# Redesigning a minibinder for a helix-turn-helix protein

The target is a helix-turn-helix domain-containing protein from Actinomycetes.

Target sequence: MTTYPPTAPLQDPDLSQELLTVPQVMARLQLGRSAVYDLLRSGQLASITLGRARRIPAHALTDFIRARIEQEAAA

Starting minibinder sequence: PPEAEEDGLDAPAFVRDVIAALEAGGIDPEVHFRLEDRYAKSPAAKRRIDRILTRIEEVAGEEAIAVARRILREAEQ

Predicted starting complex, target first:
Amino acid sequence: MTTYPPTAPLQDPDLSQELLTVPQVMARLQLGRSAVYDLLRSGQLASITLGRARRIPAHALTDFIRARIEQEAAA
Amino acid sequence: PPEAEEDGLDAPAFVRDVIAALEAGGIDPEVHFRLEDRYAKSPAAKRRIDRILTRIEEVAGEEAIAVARRILREAEQ
């Protein structure tokens, strides 16, 4: 009953798809948990904390992949 | 024997340390690596740690602590 006051149409799918859990990132990048945490520690992959949960914006994955492709193409 | 018979993981101790990290604001990368170094002593232990962390990381905020506490109770039985 609260679908209309929010700005997003039927929302939350967009926000949910924009924020990923660590296991979701592991699956998408085909990396282990420690490798993902290395990327987070080094700043190569942006993240935020919501409450006590670490979440990774989906665009952070896109940006990381693009940067790696450009880096290797410049070799 | 109901599960990972030879992983060597002290699961109650691991989960207690996870709960403490969650209570302190969440698992940041430095905390993650300390937990891994202390507890992931074998491939089997690492697999069980991954399953536990996945259960916790799939839920939001305060629910993560409740899930972790339930996992602790399971491990203490």

The structures and effects on binding described here are computed predictions, plausible but not measured.

## Helix 3 and the target's Arg33

The first variant changes the binder's lysine 46 to arginine and leucine 53 to phenylalanine, and predicted affinity increases. Both sit in helix 3 and keep their partners: position 46 grazes the target's Ser34, while position 53 rests against the target's Arg33. An aromatic ring can make a good surface for arginine's flat, charged tip, though either change could be responsible. Both carry forward into the incumbent, the best design so far.

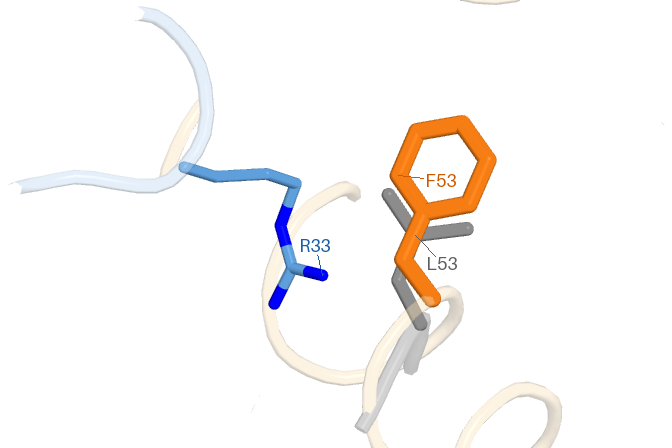
Leucine 53 to phenylalanine beside the target's Arg33, with the old side chain in gray, the new one in orange and the target residue in blue. Dashes in these pictures mark polar contacts in a single prediction; the text goes by what most predictions agree on, which may be fewer bonds.

Changing arginine 46 to alanine and aspartate 50 to proline brings a large predicted loss. Ala46 has no lasting contact with the target. Pro50 keeps a backbone hydrogen bond with the target's Arg33 but gives up aspartate's salt bridge to it. Proline may also distort helix 3, which could explain why the binder's Glu57 loses its backbone hydrogen bond with the target's Arg55.

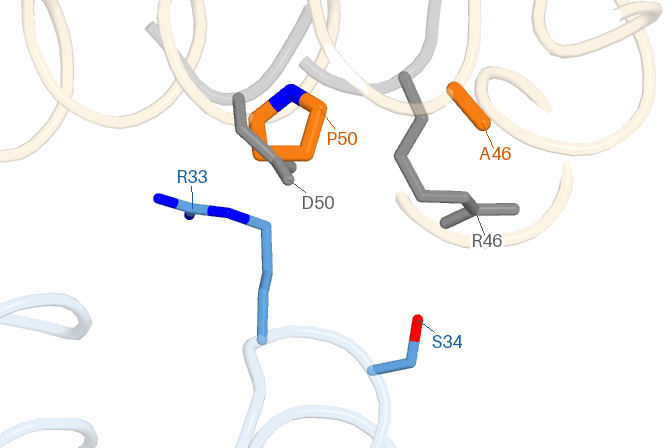
Aspartate 50 to proline and arginine 46 to alanine, near the target's Arg33 and Ser34.

With glutamate 57 changed to histidine and glycine 61 to aspartate, predicted affinity falls sharply. In the incumbent, Glu57 reaches from helix 3 to lie against the target's Val22 and Pro23, pair with the charge of Arg33 and hydrogen-bond to Tyr37. Gly61, in helix 4, skims the target's Leu50, Arg52 and Ala53. The variant cannot be placed reliably on the target, so losing the well-connected glutamate is only a likely cause.

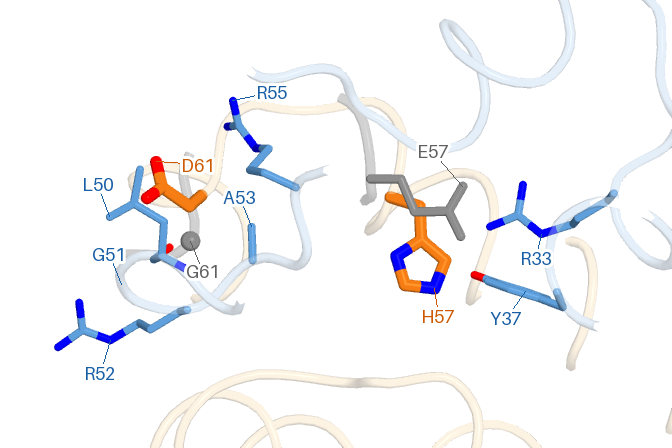
Glutamate 57 to histidine and glycine 61 to aspartate, among target residues including Arg33, Tyr37, Arg52 and Arg55.

## Helix 2 and the neighboring helices

A variant changing phenylalanine 33 to aspartate and isoleucine 65 to valine is predicted to bind far more weakly. The binder's Phe33, in helix 2, covers the target's Ser34, Tyr37, Asp38 and Arg41, and aspartate trades that coverage for a salt bridge with Arg41. In helix 4, the shorter Val65 only brushes the target's Arg52, where isoleucine sits snugly. The new charge pair apparently cannot repay the lost packing.

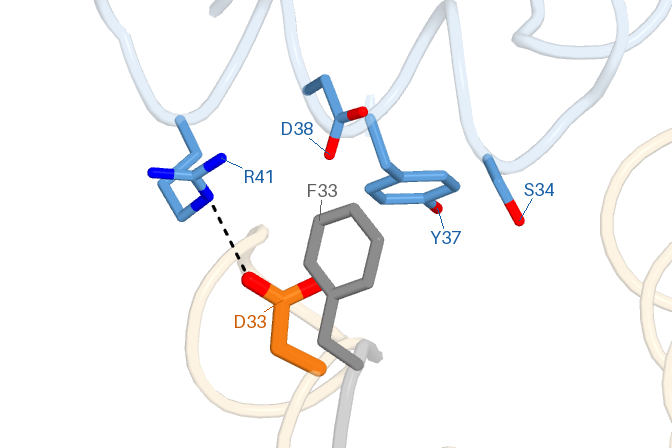
Phenylalanine 33 to aspartate, facing the target's Ser34, Tyr37, Asp38 and Arg41.

Next, glutamate 23 goes to alanine and aspartate 50 to arginine, and predicted affinity decreases greatly. Glu23, in helix 1, has only a glancing contact with the target's Arg52 to lose. Arg50, however, would put a positive charge where the target's Arg33 had a negative partner. Repulsion is a reasonable guess, but the modelled complex is too uncertain to confirm it.

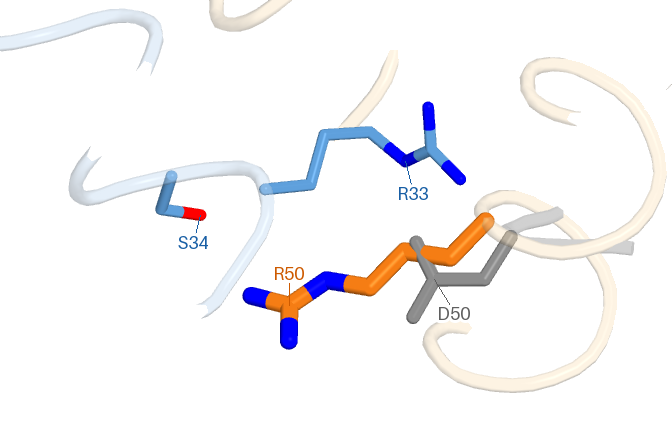
Aspartate 50 to arginine near the target's Arg33 and Ser34, with the variant overlaid on the earlier design's pose.

Pairing phenylalanine 33 to asparagine with aspartate 50 to leucine gives a steep predicted loss. No dependable arrangement of the two proteins emerges. Chemically, asparagine offers much less surface than the ring that lies against the target's Tyr37, and leucine has no charge for the target's Arg33, so both helices may lose their grip.

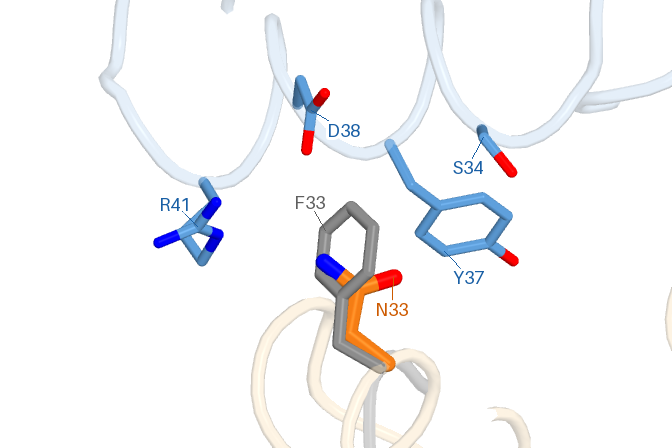
Phenylalanine 33 to asparagine, with the target's Ser34, Tyr37, Asp38 and Arg41.

When aspartate 50 changes to glutamate and glycine 61 to glutamine, predicted affinity falls a long way. Glu50 keeps the negative charge on a longer arm, while Gln61 adds a side chain where helix 4 passes the target's Leu50, Arg52 and Ala53. Either might fit poorly, but the binder's placement is too doubtful to tell.

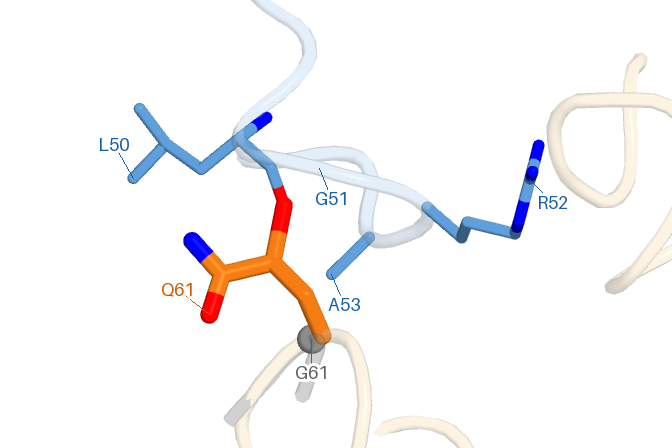
Glycine 61 to glutamine beside the target's Leu50, Gly51, Arg52 and Ala53.

Changing both glutamate 30 and phenylalanine 33 to tryptophan decreases predicted affinity. Trp30 still leans on the target's Arg41 but lacks glutamate's salt bridge to it. Trp33 also meets that arginine, yet loses phenylalanine's contacts with the target's Ser34, Tyr37 and Asp38. The bigger ring reaches less of the patch, suggesting that shape matters more than bulk on this face of helix 2.

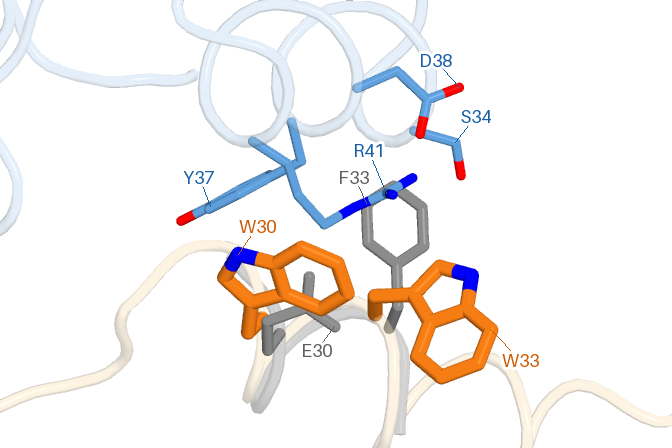
Glutamate 30 and phenylalanine 33 each changed to tryptophan, opposite the target's Ser34, Tyr37, Asp38 and Arg41.

Leucine 22 to aspartate, together with glycine 61 to aspartate, produces a large predicted loss. Locally the contacts look attractive: Asp22 in helix 1 swaps a backbone hydrogen bond with the target's Arg52 for a salt bridge, and Asp61 settles against the target's Ala53. But the binder's Thr54 comes away from the target's Pro23, and its Glu57 loses the backbone hydrogen bond with the target's Arg55. Making room for the new contacts may shift helix 3.

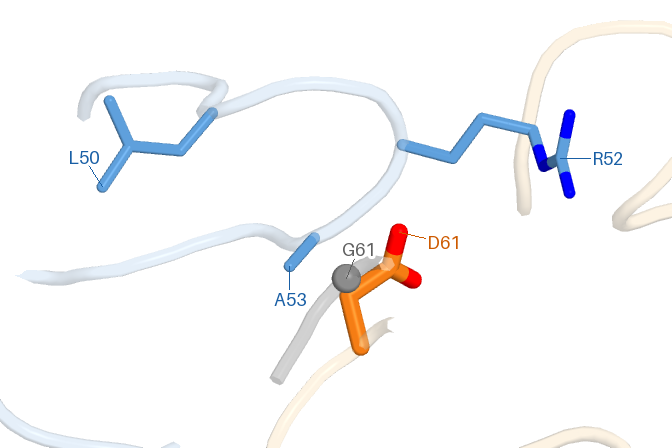
Glycine 61 to aspartate, next to the target's Leu50, Arg52 and Ala53.

## Around the target's Arg33 and Arg41

With phenylalanine 33 changed to arginine and aspartate 50 to asparagine, the design is predicted to bind much more weakly. The binder's new arginine replaces broad packing with a positive charge close to the target's Arg41. Asn50 hydrogen-bonds to the target's Arg33 but, being neutral, makes no salt bridge. Both sites probably suffer, despite closer contact between the binder's Glu58 and the target's Pro23.

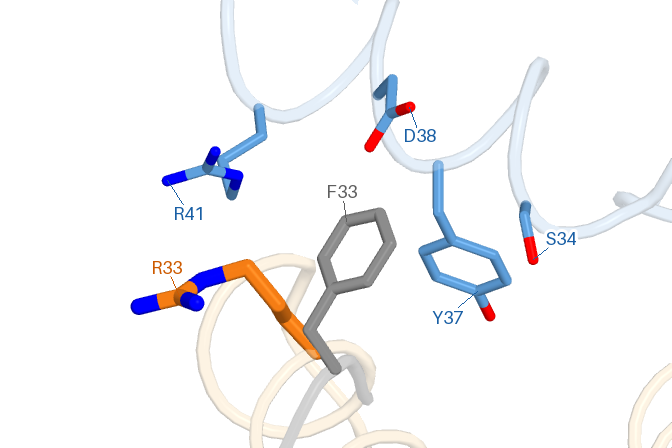
Phenylalanine 33 to arginine, shown with the target's Ser34, Tyr37, Asp38 and Arg41.

Aspartate 50 to glutamate now comes alone, and predicted affinity drops sharply. Aspartate holds the target's Arg33 through a salt bridge and a backbone hydrogen bond, whereas glutamate hardly engages it. The two differ by a single methylene group, so this site appears to need the right reach as well as the right charge. This change could also account for the earlier loss alongside Gln61.

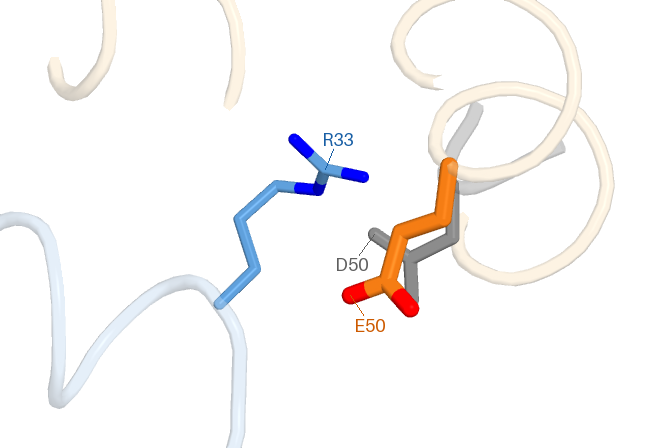
Aspartate 50 to glutamate beside the target's Arg33.

Changing arginine 46 to leucine and glutamate 57 to isoleucine leads to a heavy predicted loss. The resulting complex is too uncertain for its contacts to be read. Arg46 only grazes the target in the incumbent, so suspicion falls on position 57, where isoleucine can supply neither the salt bridge to the target's Arg33 nor the side-chain hydrogen bond to its Tyr37.

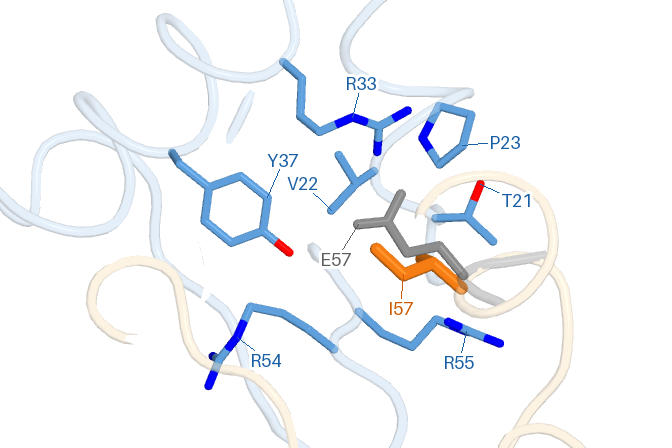
Glutamate 57 to isoleucine, overlaid on the earlier design's pose, among target residues including Val22, Pro23, Arg33, Tyr37 and Arg55.

Glutamate 30 to arginine and threonine 54 to aspartate together lower predicted affinity. Arg30 makes no stable contact, leaving the target's Arg41 without the glutamate that paired with it. Asp54 turns threonine's hydrogen bond with the target's Arg33 into a salt bridge but gives up contact with the target's Pro23. One charge pair is traded for another while packing is lost at both sites, which may explain the result.

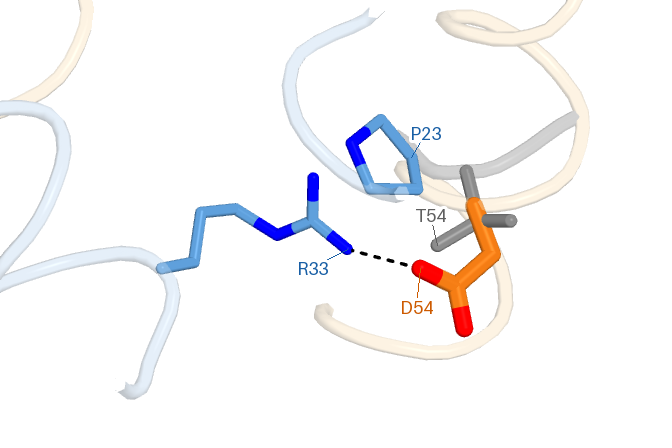
Threonine 54 to aspartate, with the target's Pro23 and Arg33.

## The end of helix 3 and the target's Pro23

On its own, glutamate 58 to threonine gives a predicted gain. Glu58, at the end of helix 3, brushes the target's Pro23, and threonine extends that light contact to the target's Thr21 and Arg55. A compact, uncharged side chain may sit more comfortably beside proline's ring, though such faint contacts do not fully explain the gain. Thr58 joins Arg46 and Phe53 in the incumbent.

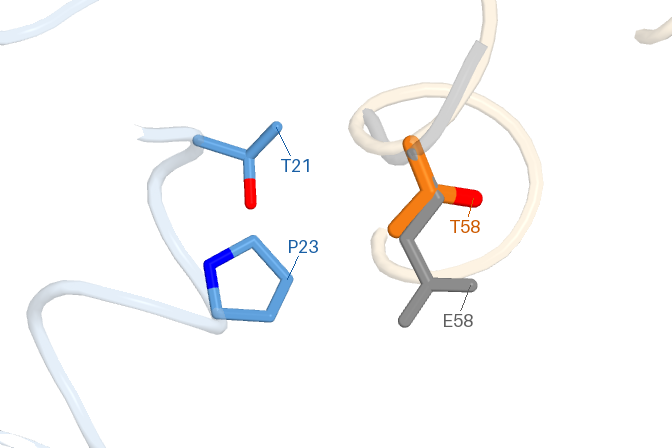
Glutamate 58 to threonine near the target's Thr21 and Pro23.

After alanine 45 changes to glutamine and valine 59 to glycine, predicted affinity decreases steeply. Position 45 in helix 3 has no persistent target contact either way. In the loop after that helix, Gly59 loses valine's backbone hydrogen bond with the target's Arg55. The binder's Glu57 loses its own bond to that arginine and its contact with the target's Val22. Flexible glycine may loosen the whole segment, outweighing a salt bridge gained between the binder's Glu30 and the target's Arg41.

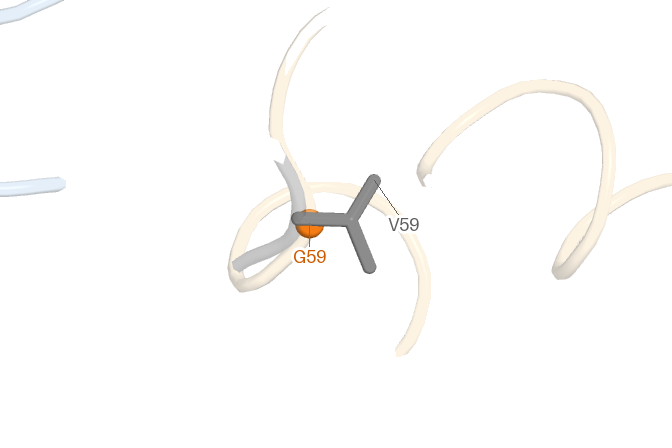
Valine 59 to glycine, with no target residue near enough to be drawn.

Changing threonine 54 to asparagine and threonine 58 to valine leaves predicted affinity about level, and the incumbent stays. Asn54 keeps the hydrogen bond to the target's Arg33 but loses contact with its Pro23, while Val58 makes the same light contacts as threonine. Elsewhere, backbone hydrogen bonds appear with the target's Gly51 and Arg52, while bonds to its Arg54 and Tyr37 and some packing against its Ser34 disappear. These shifts may roughly cancel.

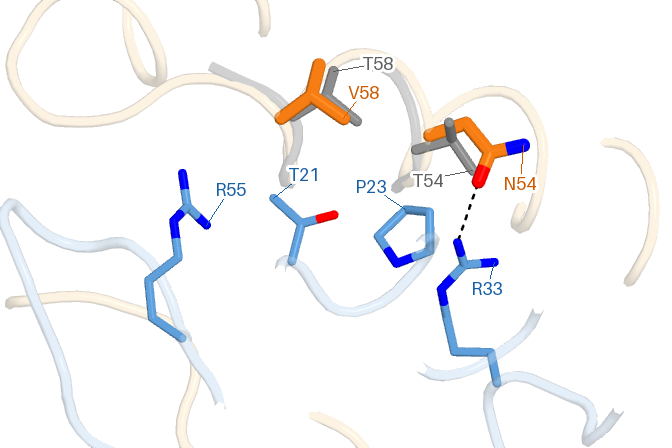
Threonine 54 to asparagine and threonine 58 to valine, with the target's Thr21, Pro23, Arg33 and Arg55.

## Helix 2 and the target's Ser34

A variant changing histidine 32 to tyrosine and alanine 60 to aspartate is predicted to bind more tightly. Tyr32 keeps histidine's contacts with the target's Arg33 and Tyr37, and adds packing and a hydrogen bond with the target's Ser34. In the binder's loop, Asp60 skims the target's Ala53 and Arg55 just as alanine does. The contacts point to the longer, hydroxyl-tipped ring, although a negative charge near Arg55 could also help. Both changes are kept.

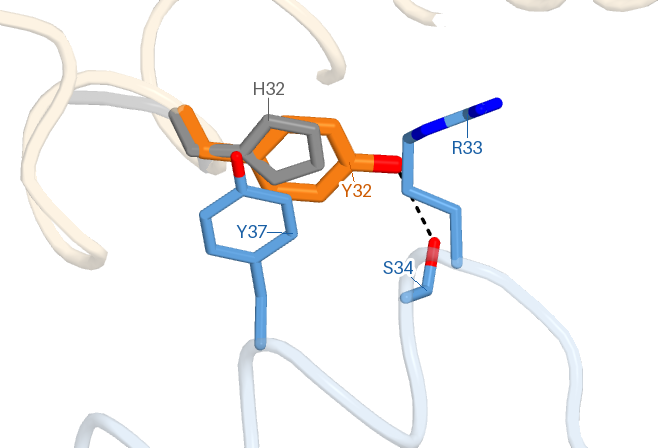
Histidine 32 to tyrosine beside the target's Arg33, Ser34 and Tyr37.

## The whole interface

The best design overall carries Tyr32, Arg46, Phe53, Thr58 and Asp60. Its predicted affinity is far above that of the starting design, and its interface is modelled with confidence.

Final sequence: PPEAEEDGLDAPAFVRDVIAALEAGGIDPEVYFRLEDRYAKSPAARRRIDRIFTRIETVDGEEAIAVARRILREAEQ

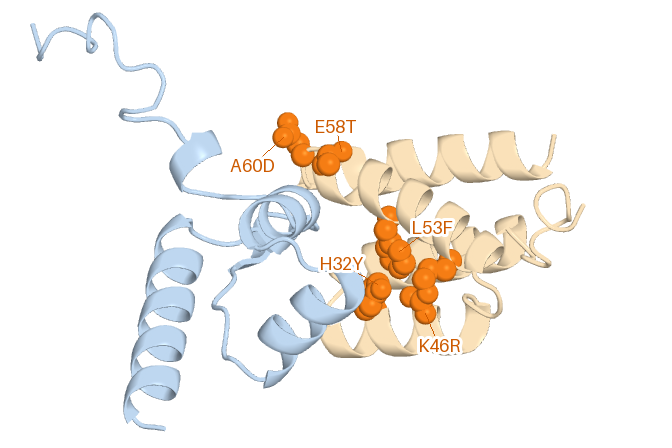
The final complex, with the target in pale blue, the binder in pale orange and side chains that differ from the start as orange spheres.

The predictions favor a binder that surrounds the target's Arg33 with acids and rings. The binder's Asp50 and Glu57 supply salt bridges, Thr54 adds a hydrogen bond, and Tyr32 and Phe53 provide aromatic surfaces. The evidence is cleanest for aspartate at position 50, where even glutamate causes a large predicted loss. Glu57, Tyr32 and Phe53 are supported only by paired changes.

On helix 2, the favored design keeps Phe33 spread across the target's Ser34, Tyr37, Asp38 and Arg41, with the binder's Pro29 and Glu30 also meeting that arginine. Near the target's Pro23, binder position 58 does better with compact threonine than with glutamate. The binder's Val59 holds a backbone hydrogen bond with the target's Arg55, while its Leu22 and Ile65 give the target's Arg52 nonpolar surfaces to rest on.

With the caution that these changes come in pairs, the predictions argue against arginine at binder positions 30, 33 or 50, a small polar residue or tryptophan at 33, glycine at 59, and aspartate or glutamine in place of Gly61. They also discourage buying a new salt bridge with existing packing: the aspartates at binder positions 22, 33 and 54 each find a target arginine, yet each belongs to a variant predicted to bind more weakly.